# Reading the interface between a minibinder and CHM2A

The target is the CHM2A protein from Bilateria, possibly a single domain of it: MPLEWLFGRKMTPEEMLRKNQRALTKAMRDLDRERTKMEQQEKKIIADIKKMAKMGQMDAVKVMAKDLVRTRRYVKKFIMMRAQIQAVSLKITTLKSQNAMAQAMKGVTRAMMNMNNQNAMAQAMKGVTRAMMNMNK

The starting design is a 65-residue minibinder: NNGNMSKPEELKVTAKKIIEKLDEAIDNALSILRIYDALTGSGEVKALIKQMQKLKKIVNELKKD

Co-folded model of the target and the binder:
């Protein structure tokens, strides 16, 4: 498979998209873990605010209240991001079935390279390129 | 979620690192999807690009903080 060394070793756009889909999903799971920690910290900050207020430590309360507001805002945004990442991941998965023509054209290209017929491959690649450009209109 | 991770500022630093990785993955996916849009003209590819841009907007808002 000598010509596959030139073409098959590079990641296809679909393979790169799948790699980035997995990176999005991993980042979402990491953010969910951080969100859980922030929710636990939120409860602790509230309890500490009440304790410091009873002790008259109002400078400490002010600092803790600022951190609580920031933490709650992060938690809200993480929930929104999770919903969006899940929607994007589903659409990437659905898109792969709708790009069956691109997948089939890669398969045709590989089959012709395995037959070591570069002239037939070049003509097939030109035909595929024209078809994709026409669909782009 | 270790002892030093109990401080709110340290939790936010860890979250910022994860958000930067997410931002990079979004940008990489958008670059690929724009190539697909140019080659296919698919309405579904265009819709996915729009959804990715909506996610990017949320990420940018968090990076400003």
């Amino acid at each position: 498979m000598p010509l596959e060394w030139l073409f098959g070793r590079k990641m296809t756009p679909e393979e790169m998209l799948r790699k980035n889909q997995r990176a999005l999903t991993k980042a979402m799971r990491d953010l969910d873990r951080e969100r859980t920690k922030m929710e636990q910290q939120e409860k602790k900050i509230i309890a500490d605010i009440k304790k410091m207020a009873k002790m008259g430590q109002m400078d400490a309360v002010k600092v803790m209240a600022k951190d609580l507001v920031r933490t709650r805002r992060y938690v809200k945004k993480f929930i929104m991001m999770r919903a969006q990442i899940q929607a994007v991941s589903l659409k990437i998965t659905t898109l792969k079935s709708q790009n069956a023509m691109a997948q089939a054209m890669k398969g045709v290209t590989r089959a012709m390279m395995n037959m070591n017929n570069q002239n037939a491959m070049a003509q097939a690649m030109k035909g595929v390129t024209r078809a994709m450009m026409n669909m782009n209109k | 979620n270790n002892g030093n991770m109990s401080k709110p500022e340290e939790l936010k630093v860890t979250a910022k690192k994860i958000i930067e990785k997410l931002d990079e993955a979004i940008d990489n996916a958008l670059s690929i999807l724009r190539i697909y849009d140019a080659l296919t003209g698919s309405g579904e590819v265009k819709a996915l690009i729009k959804q990715m841009q909506k996610l990017k907007k949320i990420v940018n808002e968090l990076k400003k903080d």

The binder lays two helices against a helical surface of the target. That surface offers hydrophobic residues such as L17, L24, L31, F78, M81, I85 and V88, along with polar and charged ones such as N20, D30, E34, Q84 and K91. Nothing here has been measured: both the structures and the outcomes are computed predictions.

Each variant is compared with the working design, meaning the best one so far. Mutations are always in the binder.

## Helix 1 and its flanks

Q: Binder A15 rests against target F78. What does A15I do?

A: It comes out ahead in the prediction and joins the working design. I15 meets the same ring, and binder K12 no longer sits close to the like charge of target R70. The larger side chain probably covers the aromatic surface better, and reduced repulsion may also help.

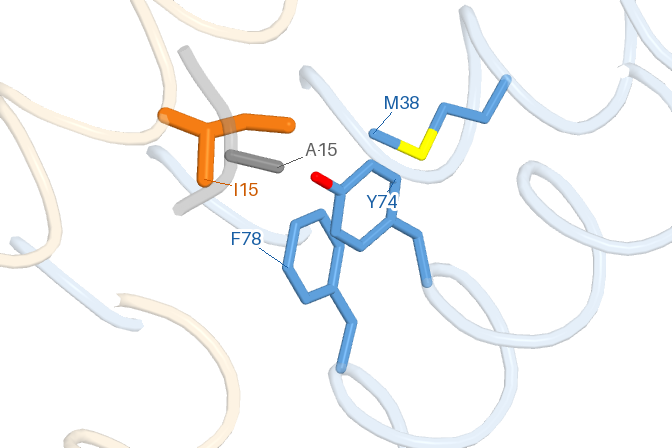
A15I is shown with target M38, Y74 and F78, with the old side chain in gray, the new one in orange and target residues in blue. These views use one predicted model apiece and draw its polar contacts as dashes; some don't hold up in repeat predictions, and the text doesn't count them.

Q: Binder K7, early in helix 1, grazes target Q41. How does K7T fare?

A: Predicted binding is about the same, so K7 stays. Threonine finds no lasting partner, which suggests that the lysine's glancing contact is worth little in this pose.

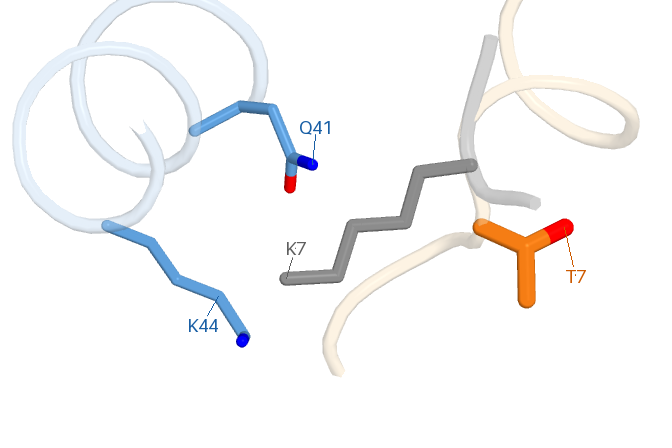
K7T is shown with target Q41 and K44.

Q: Binder A25 sits against target L24. What happens with A25I?

A: The modelled interface deteriorates, and the mutation is dropped. I25 touches target A23 and L24, but binder N28 loses its hydrogen bond and packing with target N20, and binder Q51 loses its hydrogen bond to target K91. The extra bulk may wedge apart closely spaced helices.

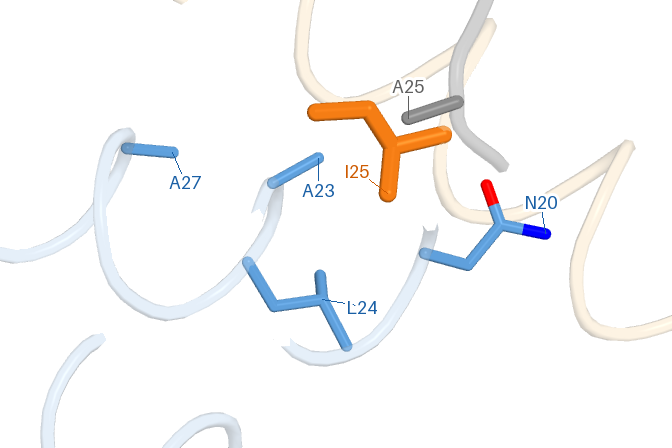
A25I appears beside target N20, A23, L24 and A27.

Q: Binder E24 only brushes target N20. What comes of reversing its charge with E24R?

A: The prediction hardly moves, and E24 is retained. Arginine brushes the same residue, while binder A25 gains contact with target N20 and binder I35 with target V108. Position 24 seems too peripheral for its charge to matter much.

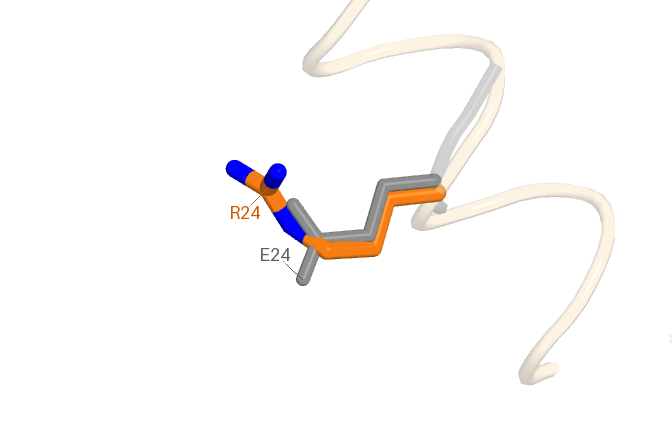
E24R is shown with no target residue close enough to draw.

Q: Back at binder A25, next to target L24, how does A25V compare?

A: This variant is less likely to bind, by the model, so alanine stays. V25 reaches target N20, A23 and L24, but binder N28 again loses its hold on target N20, and binder I32 parts from target L17. Valine and isoleucine both branch near the backbone, and this spot appears too tight for either.

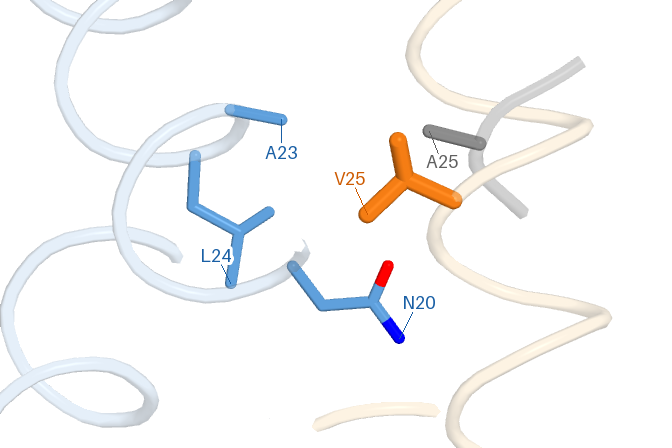
A25V is drawn with target N20, A23 and L24.

Q: Binder V13 has no consistent contact with the target. What is the effect of V13K?

A: It is computed to be roughly neutral and is not carried forward. The lysine also stays clear of the target, although binder T40 picks up target M101 elsewhere. A position outside the interface can plausibly take either kind of side chain.

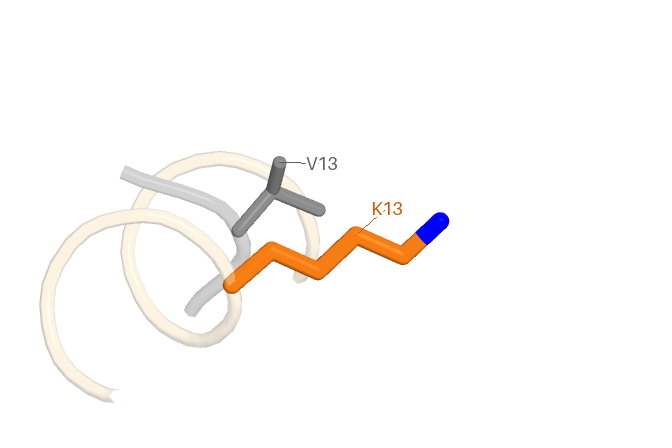
V13K has no target residue near enough to be drawn.

Q: Binder L11 lies against target M38, while binder K12 has no regular partner. What about L11F/K12D?

A: The pair finishes level with the working design in the prediction and is set aside. F11 still meets target M38, D12 skims target Y74, and the hydrogen bond from binder Q51 to target K91 disappears. The ring may simply do leucine's job, though opposing effects of the two mutations could also cancel.

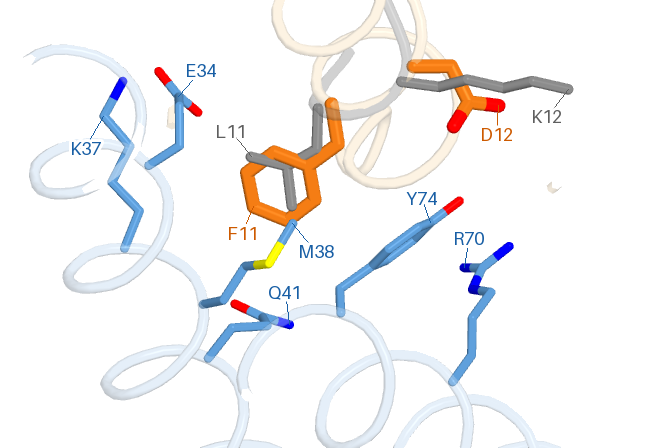
L11F/K12D is shown with target E34, K37, M38, Q41, R70 and Y74.

Q: Binder E10 makes no lasting contact with the target. What does E10K do?

A: The swap is computed to be favorable, and the working design becomes E10K/A15I. K10 has no steady partner either, and binder Q51 loses its packing against target K91, so the contacts do not explain the gain. Longer-range electrostatics is one possibility.

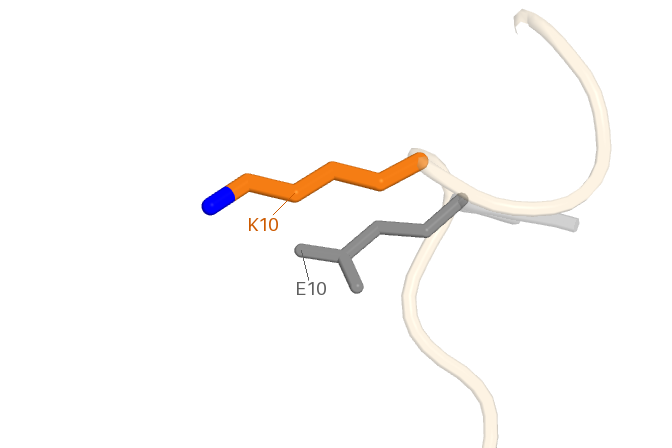
E10K appears without target residues, as none is close enough.

## Around the turn and along helix 2

Q: Binder Q51, in helix 2, lightly touches target Q84, A87, V88 and K91. How does Q51E fare?

A: Modelled binding is essentially unchanged, so Q51 remains. The glutamate forms hydrogen bonds with target Q84, including through backbone, and lies against target K91. Such polar contacts may only repay the cost of pulling water away from a charged group.

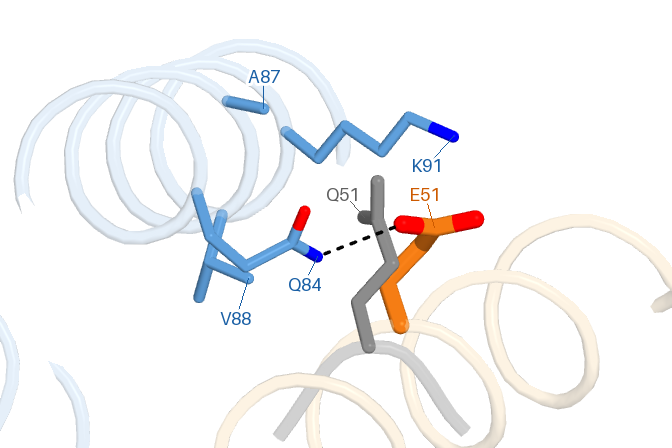
Q51E is drawn among target Q84, A87, V88 and K91.

Q: Binder I32, late in helix 1, nestles against target M16 and L17. What happens with I32F?

A: It comes out far behind in the prediction and is discarded. The model cannot place the binder with confidence, so there are no new contacts to interpret. A rigid ring may be too large for the space that isoleucine occupies.

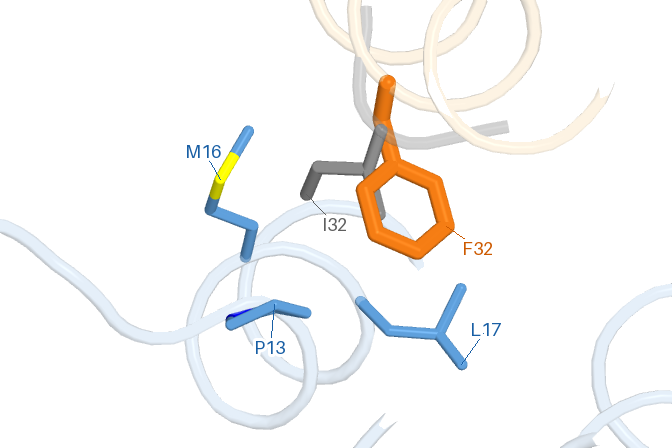
I32F is shown with target P13, M16 and L17.

Q: Binder V45, near the start of helix 2, contacts target L95. What does V45Y bring?

A: It is predicted to diminish binding, and valine stays. Y45 touches target L95 and M101, and binder E44 also meets target L95. Over on helix 1, however, binder I15 loses target E34 and binder L22 loses target L24. Accommodating the ring may tilt the binder at the expense of packing farther away.

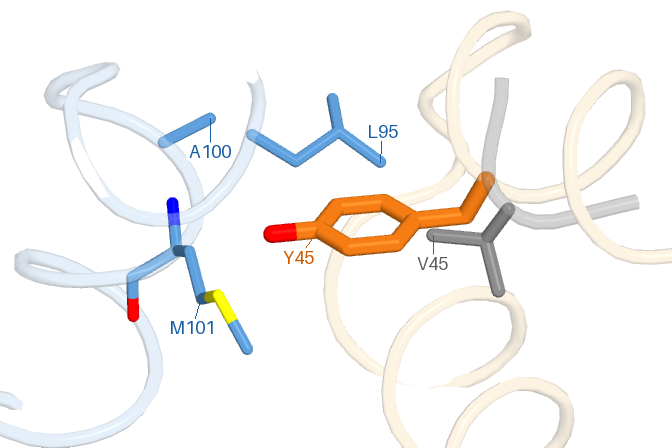
V45Y appears beside target L95, A100 and M101.

Q: Binder M52 leans on target V88 from the middle of helix 2. What is the effect of M52V?

A: The modelled interface deteriorates sharply, so the mutation is rejected. V52 still touches target V88, while binder I15 loses target E34, a small change for so large a drop. A short, branched side chain probably leaves a gap, and valine also favors helices less than methionine does.

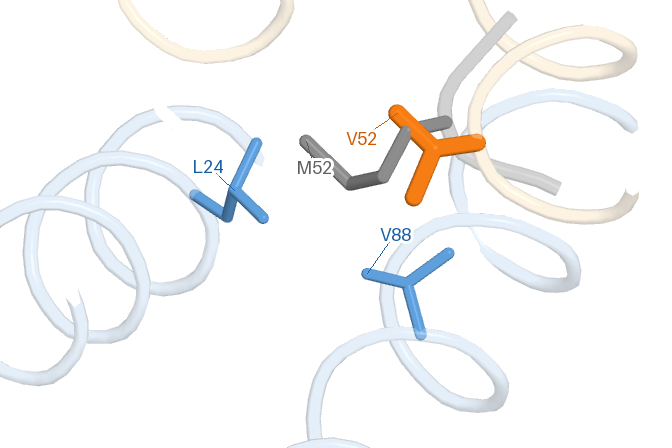
M52V is drawn with target L24 and V88.

Q: What if that same methionine beside target V88 becomes aromatic, as M52F?

A: The model rates the two about equally, and M52 is kept. F52 contacts target L24, V88 and I92. Taken with the valine result, this suggests that the position needs hydrophobic reach, which either methionine or phenylalanine can supply.

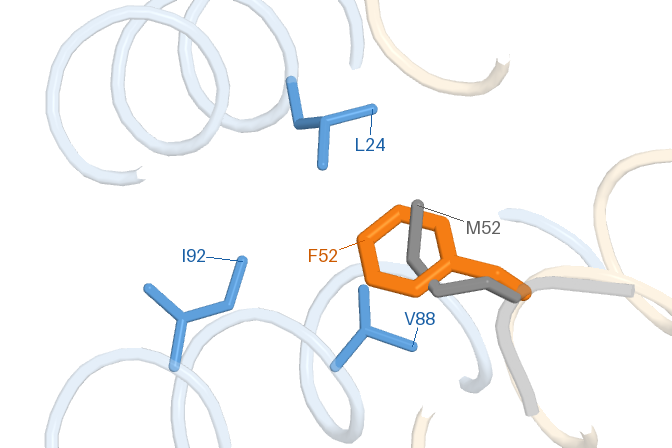
M52F is shown with target L24, V88 and I92.

Q: In the working design, binder K7 now touches target D67, and binder M52 touches target V88. How does K7I/M52Y compare?

A: The combination is computed to be unfavorable and is dropped. I7 meets target Q41 and I45, while Y52 hydrogen-bonds to target N20 and contacts target V88 and I92. Helix 1 gains contacts with target R70 and Y74 but loses some with target L24, A27 and E34, and binder K21 nears the like charge of target K26. Since phenylalanine is tolerated, the tyrosine hydroxyl may disturb the fit, but K7I could share the blame.

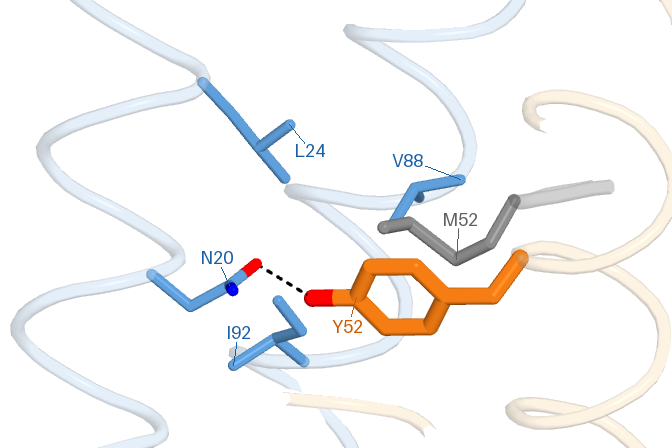
M52Y is drawn with target N20, L24, V88 and I92.

Q: Binder N1 has no stable partner, while binder L62, late in helix 2, sits among target Y74, K77, F78 and M81. What does N1W/L62Y do?

A: Predicted binding holds steady, and neither mutation is adopted. W1 grazes target K44, and Y62 keeps leucine's neighbors. Binder I19, Y36 and Q51 gain contacts with target M81, P13 and K91, respectively. The patch around position 62 seems to accept a ring without rewarding it.

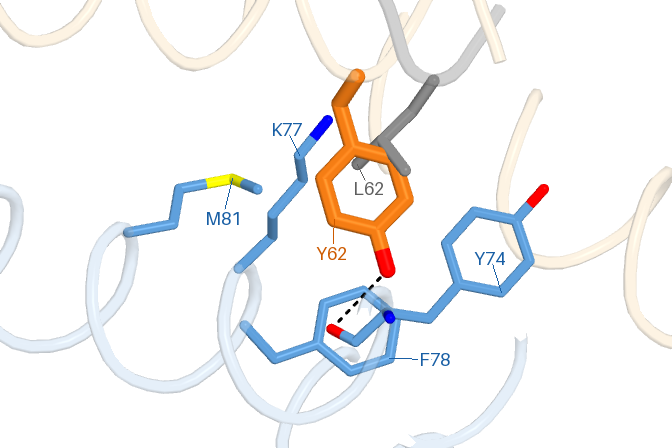
L62Y appears among target Y74, K77, F78 and M81.

## Helix 1 and the adjoining loops

Q: Binder N4, in the opening loop, has no settled contact, while binder N28 lies against target N20 and hydrogen-bonds to it. What happens with N4M/N28A?

A: This variant comes out far ahead in the prediction and becomes the working design. The pose shifts, with A28 settling against target A23 and L24, and binder K7 reaching target K44 and I45 and forming a salt bridge with target D48. Binder I15 gives up target E34, and binder I18 gives up target A27 and D30.

M4 finds no regular partner, so a plausible reading is that the small, helix-friendly alanine lets the binder seat differently. Neither mutation is tested alone, however, so the credit belongs to the pair.

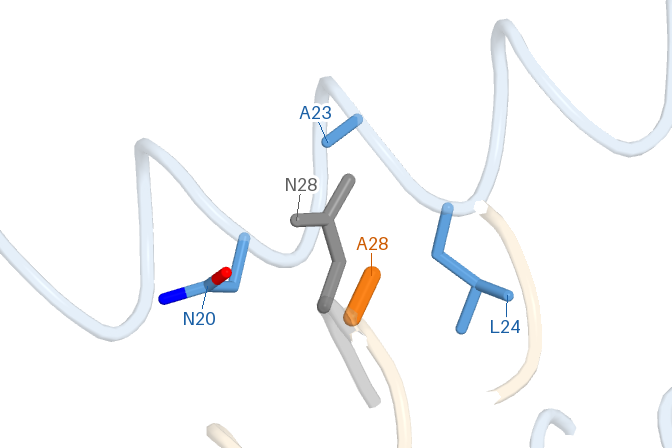
N28A is shown with target N20, A23 and L24, with the old binder laid onto the new pose.

Q: Binder L22 now contacts target L31, F78 and M81, while binder G41, in the loop between the helices, has no steady partner. How does L22V/G41T fare?

A: It is about as likely to bind, by the model, and the working design stands. V22 keeps target L31 and M81 but not F78, T41 stays unengaged, and binder L55 loses target I85. The surrounding hydrophobic contacts may be enough to absorb the smaller side chain.

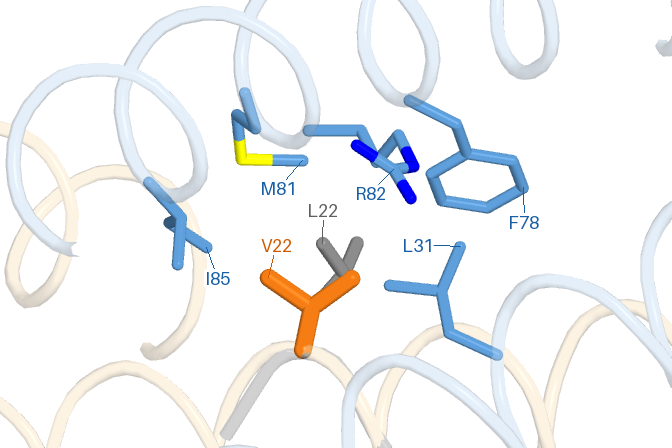
L22V is drawn with target L31, F78, M81, R82 and I85.

Q: Binder P8, near the start of helix 1, just reaches target I45. What does P8Q do?

A: The computed effect is negligible, so proline stays. Q8 sits more firmly against target I45, while binder K7 loses target K44. The gain and the loss may offset each other.

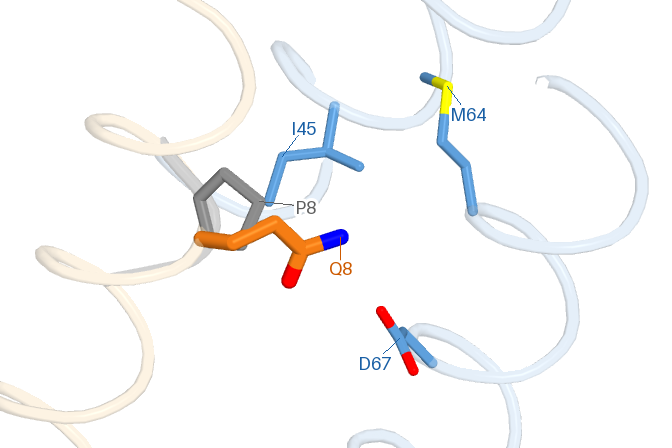
P8Q appears with target I45, M64 and D67.

## The interface as a whole

The best design carries N4M/E10K/A15I/N28A. It comes out far ahead of the start in the prediction, and its interface is modelled with confidence.

Its sequence is: NNGMMSKPEKLKVTIKKIIEKLDEAIDAALSILRIYDALTGSGEVKALIKQMQKLKKIVNELKKD

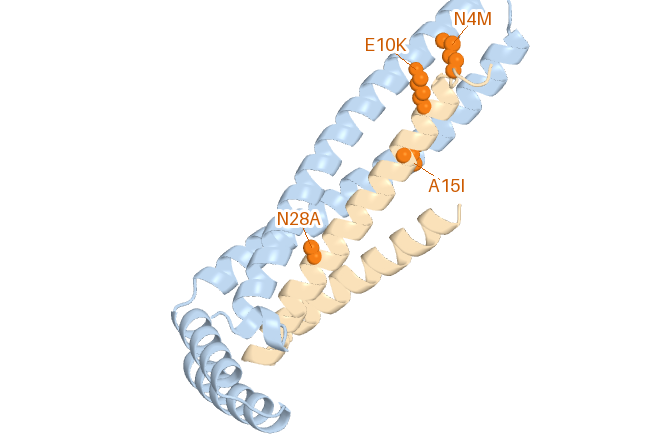
The final complex shows the target in pale blue and the binder in pale orange, with side chains that differ from the start as orange spheres.

The predictions favor a long hydrophobic face with side chains sized to each spot. Binder L11, I15, I18 and L22 cover the patch around target L31, M38, T71 and F78, with isoleucine preferred over alanine at position 15. Binder I32, I35, Y36 and L39 extend that face toward target L17, I92 and M101. On helix 2, binder M52, L55 and I58 cover target M81, I85 and V88, and position 52 does best with a large nonpolar residue such as methionine or phenylalanine.

Polar contacts line this face in the final model: binder K7 and K21 form salt bridges with target D48 and D30, and binder T14 and Q51 hydrogen-bond to target Q41 and Q84. Lysine is favored over glutamate at binder position 10 despite having no steady contact, while the other charge changes that are tried alone make little difference.

In the middle of binder helix 1, the predictions favor small residues: alanine at 25, and alanine at 28 as tested alongside M4. They argue against branched side chains at 25, phenylalanine at 32, tyrosine at 45, valine at 52 and the K7I/M52Y pair, though all of those comparisons precede the shift in pose. Added bulk often gains a local contact while costing others, so each mutation is best judged across the whole modelled interface.